A long, positively charged arginine rises from among small alanines on a helix of the target, a DUF559 domain-containing protein from Microbacteriaceae. The binder facing it is a nanobody. All structures and outcomes here come from computer models, and none has been checked by experiment.

Target: METRLRLHLRDARLPEPQVNAPIEDLYGEFVALGDLVYPEHRVVVEYDGGHHRTIEDQYNRDIDREYKIRSVGWELIRLNKSHLRNRAAVAKARVAAALDARACK

Starting nanobody: EVQLVESGGGLVQPGGSLRLSCTASGMISSTSIMGWYRQAPGNQRELAATITNRGRAFYADSVKGRFTISRDKNTVYLQMNSLKPEDTAVYYCHLDLRSRGYPFEEYWGQGTQVTVSS

Computed backbone of the complex, before any changes:
Amino acid sequence: METRLRLHLRDARLPEPQVNAPIEDLYGEFVALGDLVYPEHRVVVEYDGGHHRTIEDQYNRDIDREYKIRSVGWELIRLNKSHLRNRAAVAKARVAAALDARACK
Amino acid sequence: EVQLVESGGGLVQPGGSLRLSCTASGMISSTSIMGWYRQAPGNQRELAATITNRGRAFYADSVKGRFTISRDKNTVYLQMNSLKPEDTAVYYCHLDLRSRGYPFEEYWGQGTQVTVSS
């Protein structure tokens, strides 16, 4: 599903993201791996396939991971299958707005 | 705190035109996304069109080429041309504030009825 999302972002003429790439803090230290990563914008885009989160420990680790990513100044955009409908119009708008807000600094 | 004020719905013949407008009364961010969703009876609410603050517009396939979304700061417009009976729905203004410290904060209008019939 990450491949389909990446192709939609290309179709919207958005910059090509790095796939399965590190998210780093301001000092270059590793924070997490991201699905689709825009390092210069500090934006990460992740697809949540609506997979089962039946293990409470997994769910809590996901919350802590998201907190950590945001705490070091990154914007995390989580998308699901509903955001891919209509040629991913909602997904495209959300990523475009995030990249525009963080354009090349 | 943010209120969405909608206008422009009504009854129109097939092939006709309507223009919807929606103004956000309050402070909205320069990164906000505005748009229009619609819901026909018995269906789920679906995107019609959405637009970023920088004017990047995206459309559902069913309306592309007939609807045009535009935006002037806090106000979003939907120009609906070549209307068809299948466009009959309640149209909802939508605002996504995209606060940096809060991953989503969204608002919905009360909805305006658009009816396309002979």
């Amino acid at each position: 599903m990450e491949t389909r999302l990446r192709l939609h972002l290309r179709d919207a003429r958005l910059p090509e993201p790095q796939v399965n790439a590190p998210i780093e803090d301001l000092y270059g230290e590793f924070v997490a791996l991201g699905d689709l990563v825009y390092p210069e914008h500090r934006v990460v885009v992740e697809y949540d396939g609506g997979h089962h989160r039946t293990i409470e420990d997994q769910y809590n680790r996901d919350i802590d991971r998201e907190y950590k990513i945001r705490s070091v100044g990154w914007e995390l955009i989580r998308l699901n299958k509903s955001h891919l409908r209509n040629r991913a119009a909602v997904a495209k708008a959300r990523v475009a707005a995030a990249l525009d807000a963080r354009a090349c600094k | 705190e943010v209120q969405l004020v909608e206008s422009g719905g009504g009854l129109v013949q097939p092939g006709g035109s309507l223009r919807l407008s929606c103004t956000a009364s309050g402070m909205i961010s320069s990164t906000s996304i505005m748009g229009w969703y619609r819901q026909a009876p018995g269906n789920q609410r679906e995107l019609a069109a959405t637009i970023t603050n920088r004017g990047r517009a995206f459309y559902a396939d069913s309306v592309k080429g007939r609807f045009t979304i535009s935006r002037d700061k806090n106000t979003v417009y939907l120009q609906m041309n070549s209307l068809k009976p299948e466009d009959t729905a309640v149209y909802y203004c939508h605002l996504d504030l995209r606060s940096r410290g809060y991953p989503f904060e969204e608002y919905w209008g009360q909805g305006t009825q658009v009816t396309v019939s002979s």

Numbering runs sequentially along each chain, without an antibody scheme. That arginine is the target's Arg94. Substitutions are always in the nanobody, mostly in its binding loops, CDR1 to CDR3.

In CDR3, Arg98 forms a salt bridge with target Glu75 and rests on Ala97 and Ala98, while Pro103 grazes target Arg70. Gly101, and Ser30 in CDR1, make no steady contact. What follows from Ser30 to Arg, Arg98 to Leu, Gly101 to Tyr and Pro103 to Asp?

Prediction: The mutant ranks better and becomes the best design so far. Leu98 packs on target Glu75, Tyr101 makes a backbone hydrogen bond with target Arg70, and Asp103 lies near target Arg70 and Arg78, whose charge may suit it. Binder Glu106 gains a salt bridge to Arg94. No single substitution can be credited.

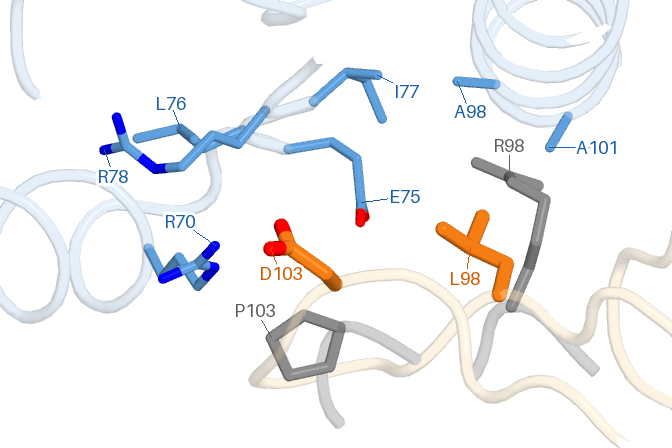
Arg98 to Leu and Pro103 to Asp near target Arg70, Glu75 and Arg78, with old side chains gray, new ones orange and the target blue. Each close-up shows one of several predicted models, with close polar atoms joined by dashes; the discussion ignores those that don't recur across predictions.

Asp96 in CDR3 pairs with target Arg94. How does Asp96 to Tyr fare?

Prediction: The ranking is about the same, and the substitution is not kept. Tyr96 packs on Arg94, which loses its salt bridges and its contact with binder Phe104. New packing on the target's alanines may compensate.

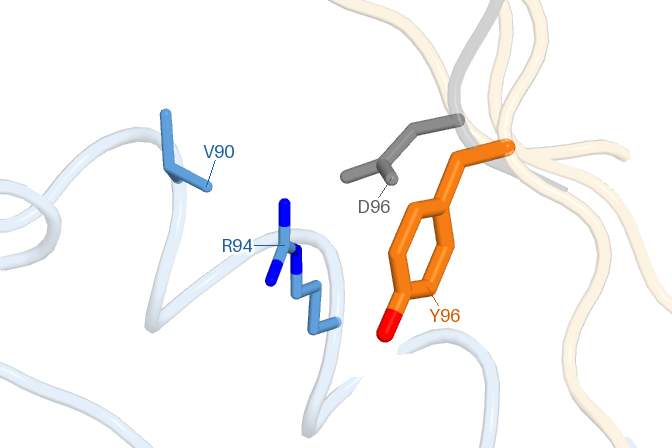
Asp96 to Tyr beside target Val90 and Arg94.

Ile33 in CDR1 lies on target Ala93, Arg94 and Ala97. In CDR3, Leu98 meets target Glu75, Asp103 skims Arg70 and Arg78, and Phe104 meets Arg94. What about Ile33 to Trp, Leu98 to Phe, Asp103 to Val and Phe104 to Leu?

Prediction: This ranks far worse, with no reliable placement on the target. Tryptophan may be too bulky against the helix, but the cause is not isolated.

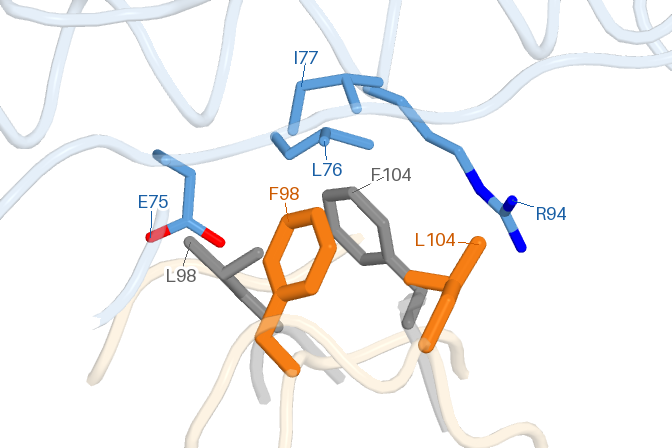
Leu98 to Phe and Phe104 to Leu, overlaid on the earlier pose near target Glu75, Ile77 and Arg94.

Leu97 in CDR3 has no lasting target contact. What does Leu97 to Gln do?

Prediction: It ranks better and is carried forward. Gln97 also stays clear of the target, but its neighbor Leu98 gains target Ile77, while binder Thr31 loosens from the helix. The effect is probably indirect, perhaps through loop shape.

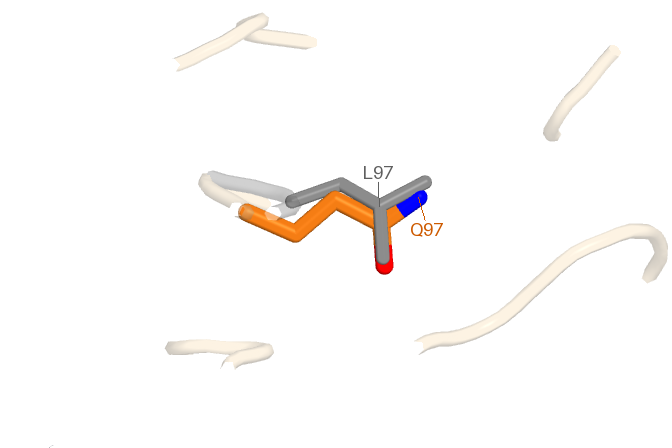
Leu97 to Gln, with no target residue close enough to draw.

Thr31 in CDR1 now only brushes target Ala97 and Ala101. How does Thr31 to Ile compare?

Prediction: Weaker binding is predicted. Ile31 packs on target Glu75, Ala97 and Ala98, but binder Thr52, Phe58 and Asp61 lose packing on Ala93, Ala89 and Arg87, respectively. The local gain may shift the rest of the interface.

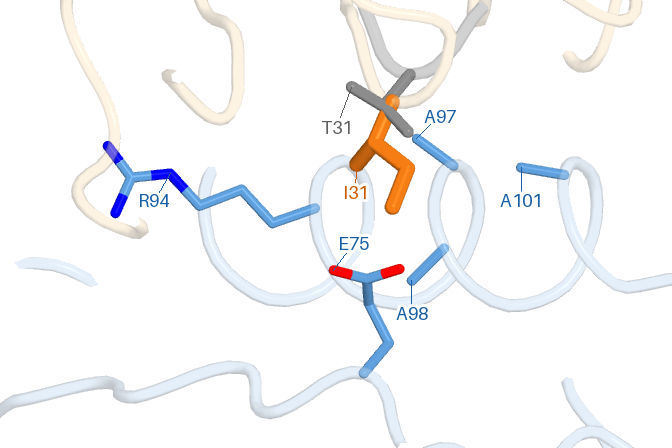
Thr31 to Ile near target Glu75, Ala97, Ala98 and Ala101.

Ser32, also in CDR1, holds no steady contact. What comes of Ser32 to Asn?

Prediction: The mutant ranks worse. Asn32 just reaches target Ala97, while binder Phe58 slips off target Ala89 and Ala93, which may explain the decline.

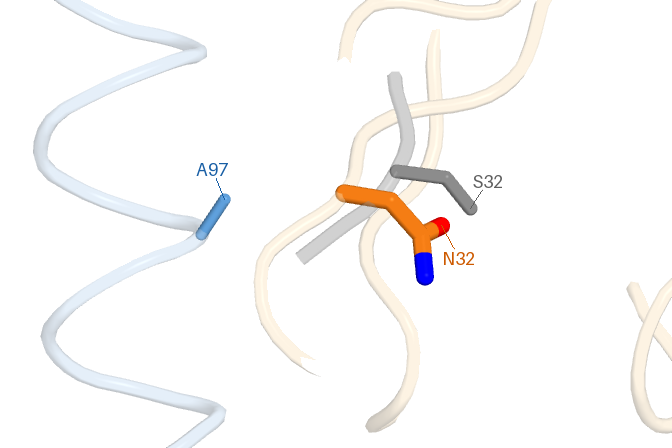
Ser32 to Asn beside target Ala97.

In CDR2, Thr52 sits on target Ala93, Arg56 pairs with Asp100, and Phe58 covers Ala89, Lys92 and Ala93. Phe104 touches target Ile77 and Arg94. What happens with Thr52 to Leu, Arg56 to Val, Phe58 to Met and Phe104 to Leu?

Prediction: The ranking is far worse, and the model finds no convincing complex. Removing two aromatic rings and a charge partner may be too much at once.

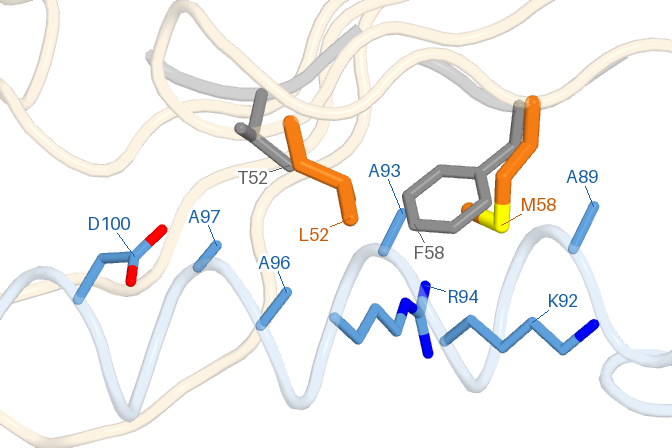
Phe58 to Met and Thr52 to Leu, overlaid on the earlier pose near target Ala89, Lys92 and Ala93.

Glu106 in CDR3 lightly touches target Arg94. What is the effect of Glu106 to Asp?

Prediction: It is expected to bind more weakly. Asp106 keeps the charge but seems too short to reach Arg94. Binder Leu98 also loses target Ile77, and Asp103 loses a salt bridge to target Arg70.

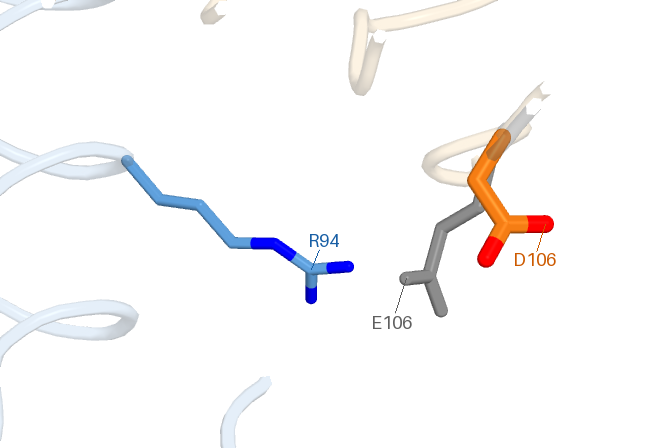
Glu106 to Asp near target Arg94.

Arg30 grazes target Ala101, Leu98 packs on Glu75 and Ile77, and Asp103 pairs with Arg70. Binder Arg100 has no steady partner. How do Arg30 to Ser, Leu98 to Arg, Arg100 to Pro and Asp103 to Pro fare?

Prediction: Together they rank far worse. Pro100 packs on target Arg70, but the salt bridge there is gone, and Arg98 sits near the like charge of target Arg94. A poorer charge match is a plausible cause.

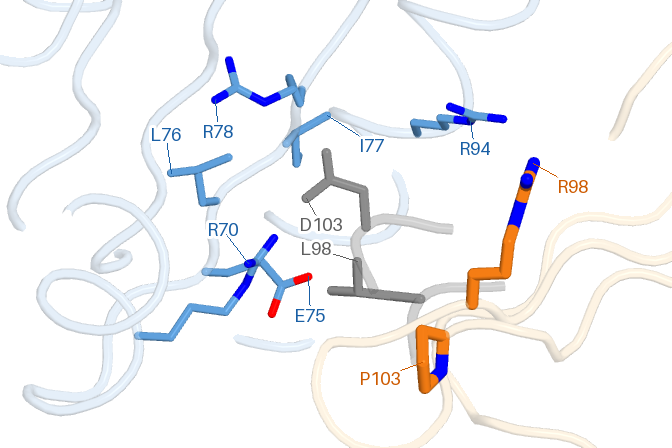
Leu98 to Arg and Asp103 to Pro near target Arg70, Glu75 and Arg94.

Phe58 spans target Ala89, Lys92 and Ala93. What does Phe58 to Ile do alone?

Prediction: Much weaker binding is predicted, with no dependable pose. A flat ring probably covers the alanines and the lysine's hydrocarbon stem in a way branched isoleucine cannot.

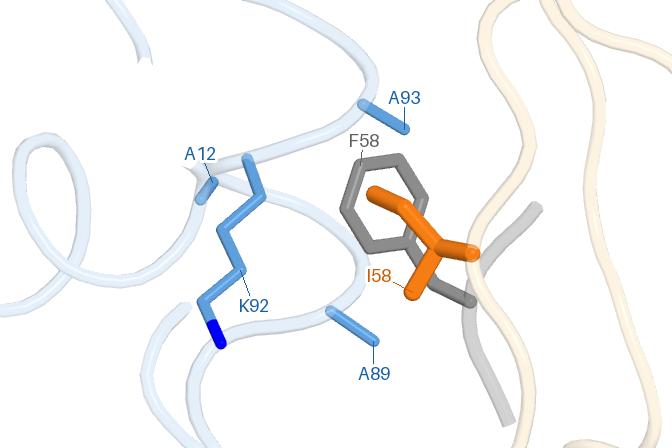
Phe58 to Ile near target Ala12, Ala89, Lys92 and Ala93.

Phe58 lies on that helix, Leu98 and Phe104 share target Ile77, and Tyr102 in CDR3 skims target Arg70. What about Phe58 to Ile with Leu98 to Ile, Tyr102 to Arg and Phe104 to Asp?

Prediction: The mutant ranks far worse and finds no settled position. Ile58 does this alone, so little can be learned about the others.

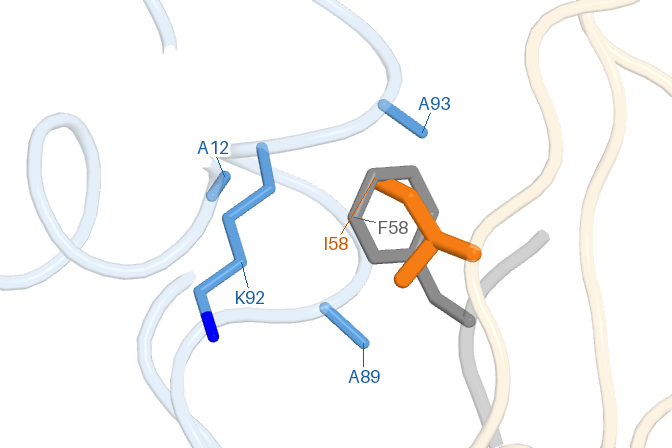
Phe58 to Ile, from the combined mutant, near target Ala89, Lys92 and Ala93.

Ile33 and Phe104 both touch target Arg94, Leu98 meets Glu75 and Ile77, and Asp103 pairs with Arg70. What results from Ile33 to Gln, Leu98 to Val, Asp103 to Tyr and Phe104 to Asp?

Prediction: It ranks far worse, without a credible pose. Polar groups at 33 and 104 may spoil hydrophobic packing, though neither is tested alone.

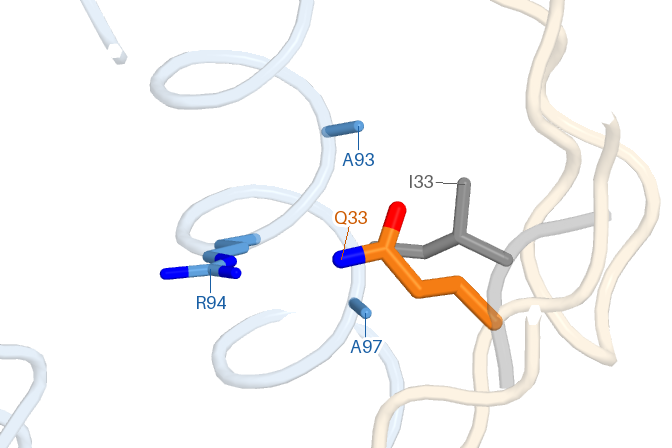
Ile33 to Gln near target Ala93, Arg94 and Ala97.

Leu98 rests against target Glu75 and Ile77. How does Leu98 to Arg do by itself?

Prediction: It ranks worse. Arg98 forms a salt bridge with Glu75, but loses Ile77 and approaches target Arg70, where repulsion may offset the gain.

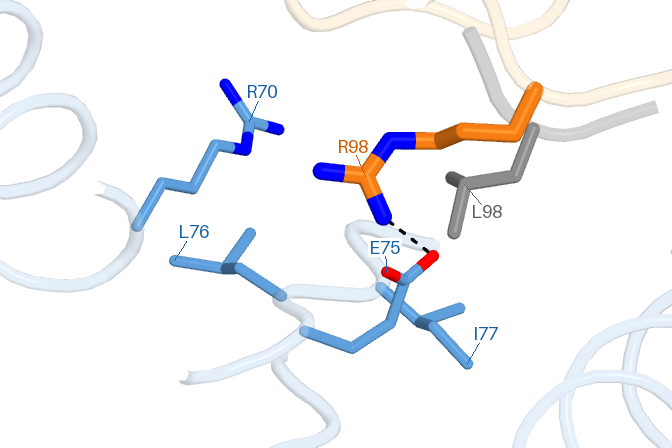
Leu98 to Arg near target Arg70, Glu75 and Ile77.

Starting from the same Glu75 and Ile77 contacts, what does Leu98 to Phe do?

Prediction: The modelled binding is weaker. Phe98 keeps only Glu75, suggesting that leucine's smaller, flexible shape fits this strand better.

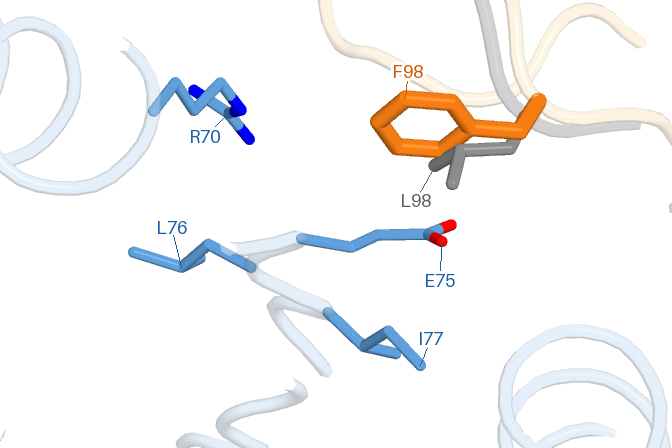
Leu98 to Phe near target Arg70, Glu75 and Ile77.

Thr31 brushes the target helix and Ile33 packs on it, while Arg56 pairs with target Asp100 and Tyr102 grazes Arg70. What follows from Thr31 to Phe, Ile33 to Val, Arg56 to Phe and Tyr102 to Lys?

Prediction: This ranks far worse, and its placement is uncertain. No contacts are available to show which substitution is responsible.

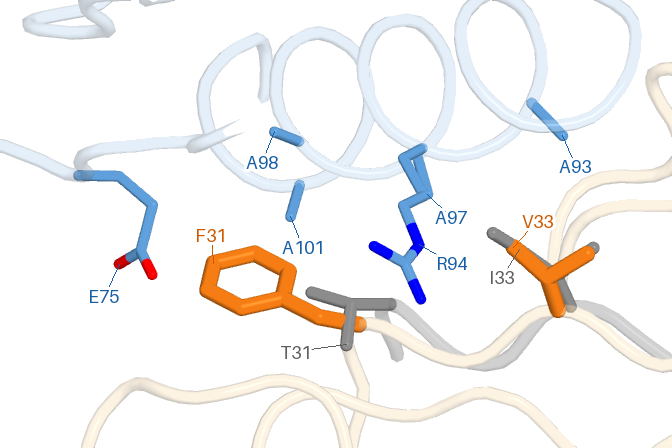
Ile33 to Val and Thr31 to Phe near target Ala93, Arg94, Ala97 and Ala101.

Thr52 and Phe58 share target Ala93, while Leu98 and Phe104 share Ile77. How do Thr52 to Val, Phe58 to Val, Leu98 to Met and Phe104 to Trp compare?

Prediction: Far weaker binding is expected, and no trustworthy pose emerges. Like every mutant lacking the ring at 58, it suggests that hydrophobicity alone is not enough.

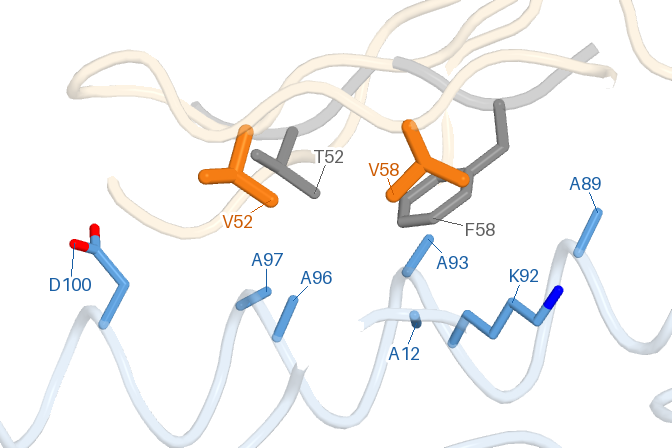
Thr52 to Val and Phe58 to Val near target Ala89, Lys92, Ala93 and Ala97.

Phe104 contacts target Ile77 and Arg94. What does Phe104 to Trp do alone?

Prediction: The mutant ranks worse. Trp104 keeps Arg94, but both it and Leu98 lose Ile77, and Asp103 parts from target Arg70. The larger ring may displace CDR3.

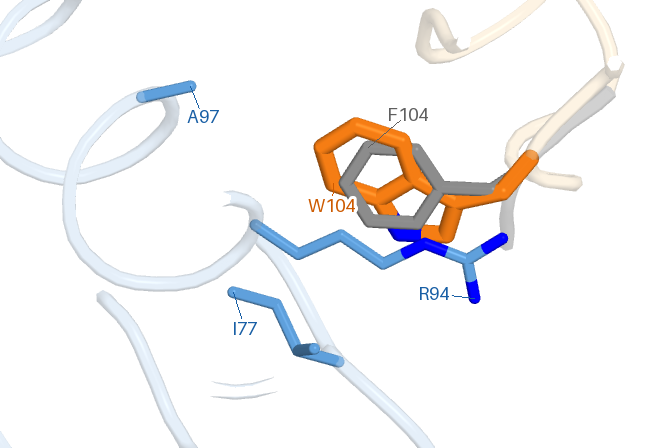
Phe104 to Trp near target Ile77, Arg94 and Ala97.

Thr31 brushes target Ala97 and Ala101, and Glu106 brushes Arg94. Ser32, and Ser99 in CDR3, lack steady contacts. What happens with Thr31 to Ile, Ser32 to Asn, Ser99 to Pro and Glu106 to Gln?

Prediction: The mutant is predicted to bind more tightly and is kept, although Ile31 and Asn32 each rank worse alone. Ile31 packs on target Glu75, Ala97, Ala98 and Ala101, while Leu98 leaves Glu75 and Ile77. Asn32 grazes target Ala97, and Gln106 still grazes Arg94. Pro99 has no steady contact but may stiffen CDR3. The gain belongs to the combination.

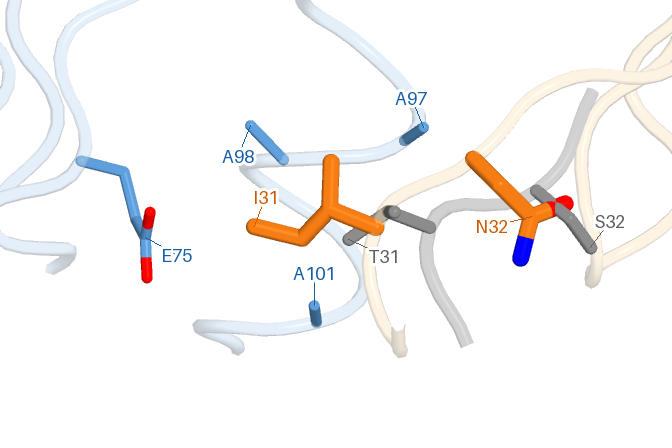
Thr31 to Ile and Ser32 to Asn near target Glu75, Ala97, Ala98 and Ala101.

This mutant is the best overall and ranks far better than the start. It carries Arg30, Ile31, Asn32, Gln97, Leu98, Pro99, Tyr101, Asp103 and Gln106.

Final nanobody: EVQLVESGGGLVQPGGSLRLSCTASGMISRINIMGWYRQAPGNQRELAATITNRGRAFYADSVKGRFTISRDKNTVYLQMNSLKPEDTAVYYCHLDQLPRYYDFEQYWGQGTQVTVSS

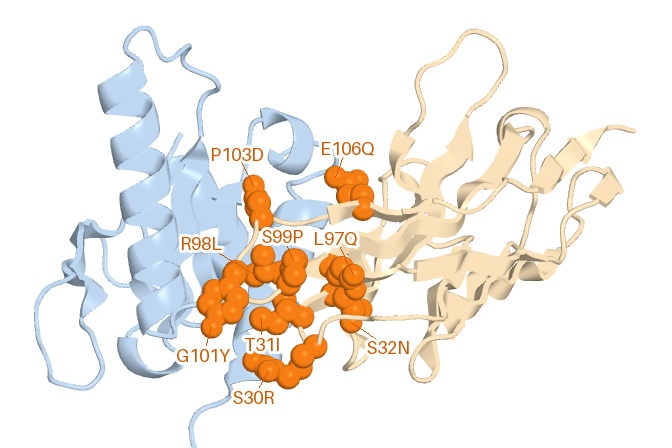
The final complex, with the target pale blue, the binder pale orange and side chains that differ from the start as orange spheres.

The predictions favor close packing along the target's alanine-rich helix. The clearest preference is for phenylalanine at binder position 58, over Ala89, Lys92 and Ala93. Ile33 and Thr52 cover the middle of the helix, and Ile31 extends the packing to Ala101, though it helps only in combination. Phe104 spans target Ile77 and Arg94, and is preferred to tryptophan.

Around this core, binder Asp61, Asp96 and Asp103 pair with target Arg87, Arg94 and Arg78, respectively, although tyrosine serves about as well at 96. Binder Arg54 rests on target Asp100, and Arg56 hydrogen-bonds to the backbone of target Ala12. The models disfavor removing the ring at 58, placing arginine or phenylalanine at 98, shortening 106 to aspartate, and replacing several packing residues at once.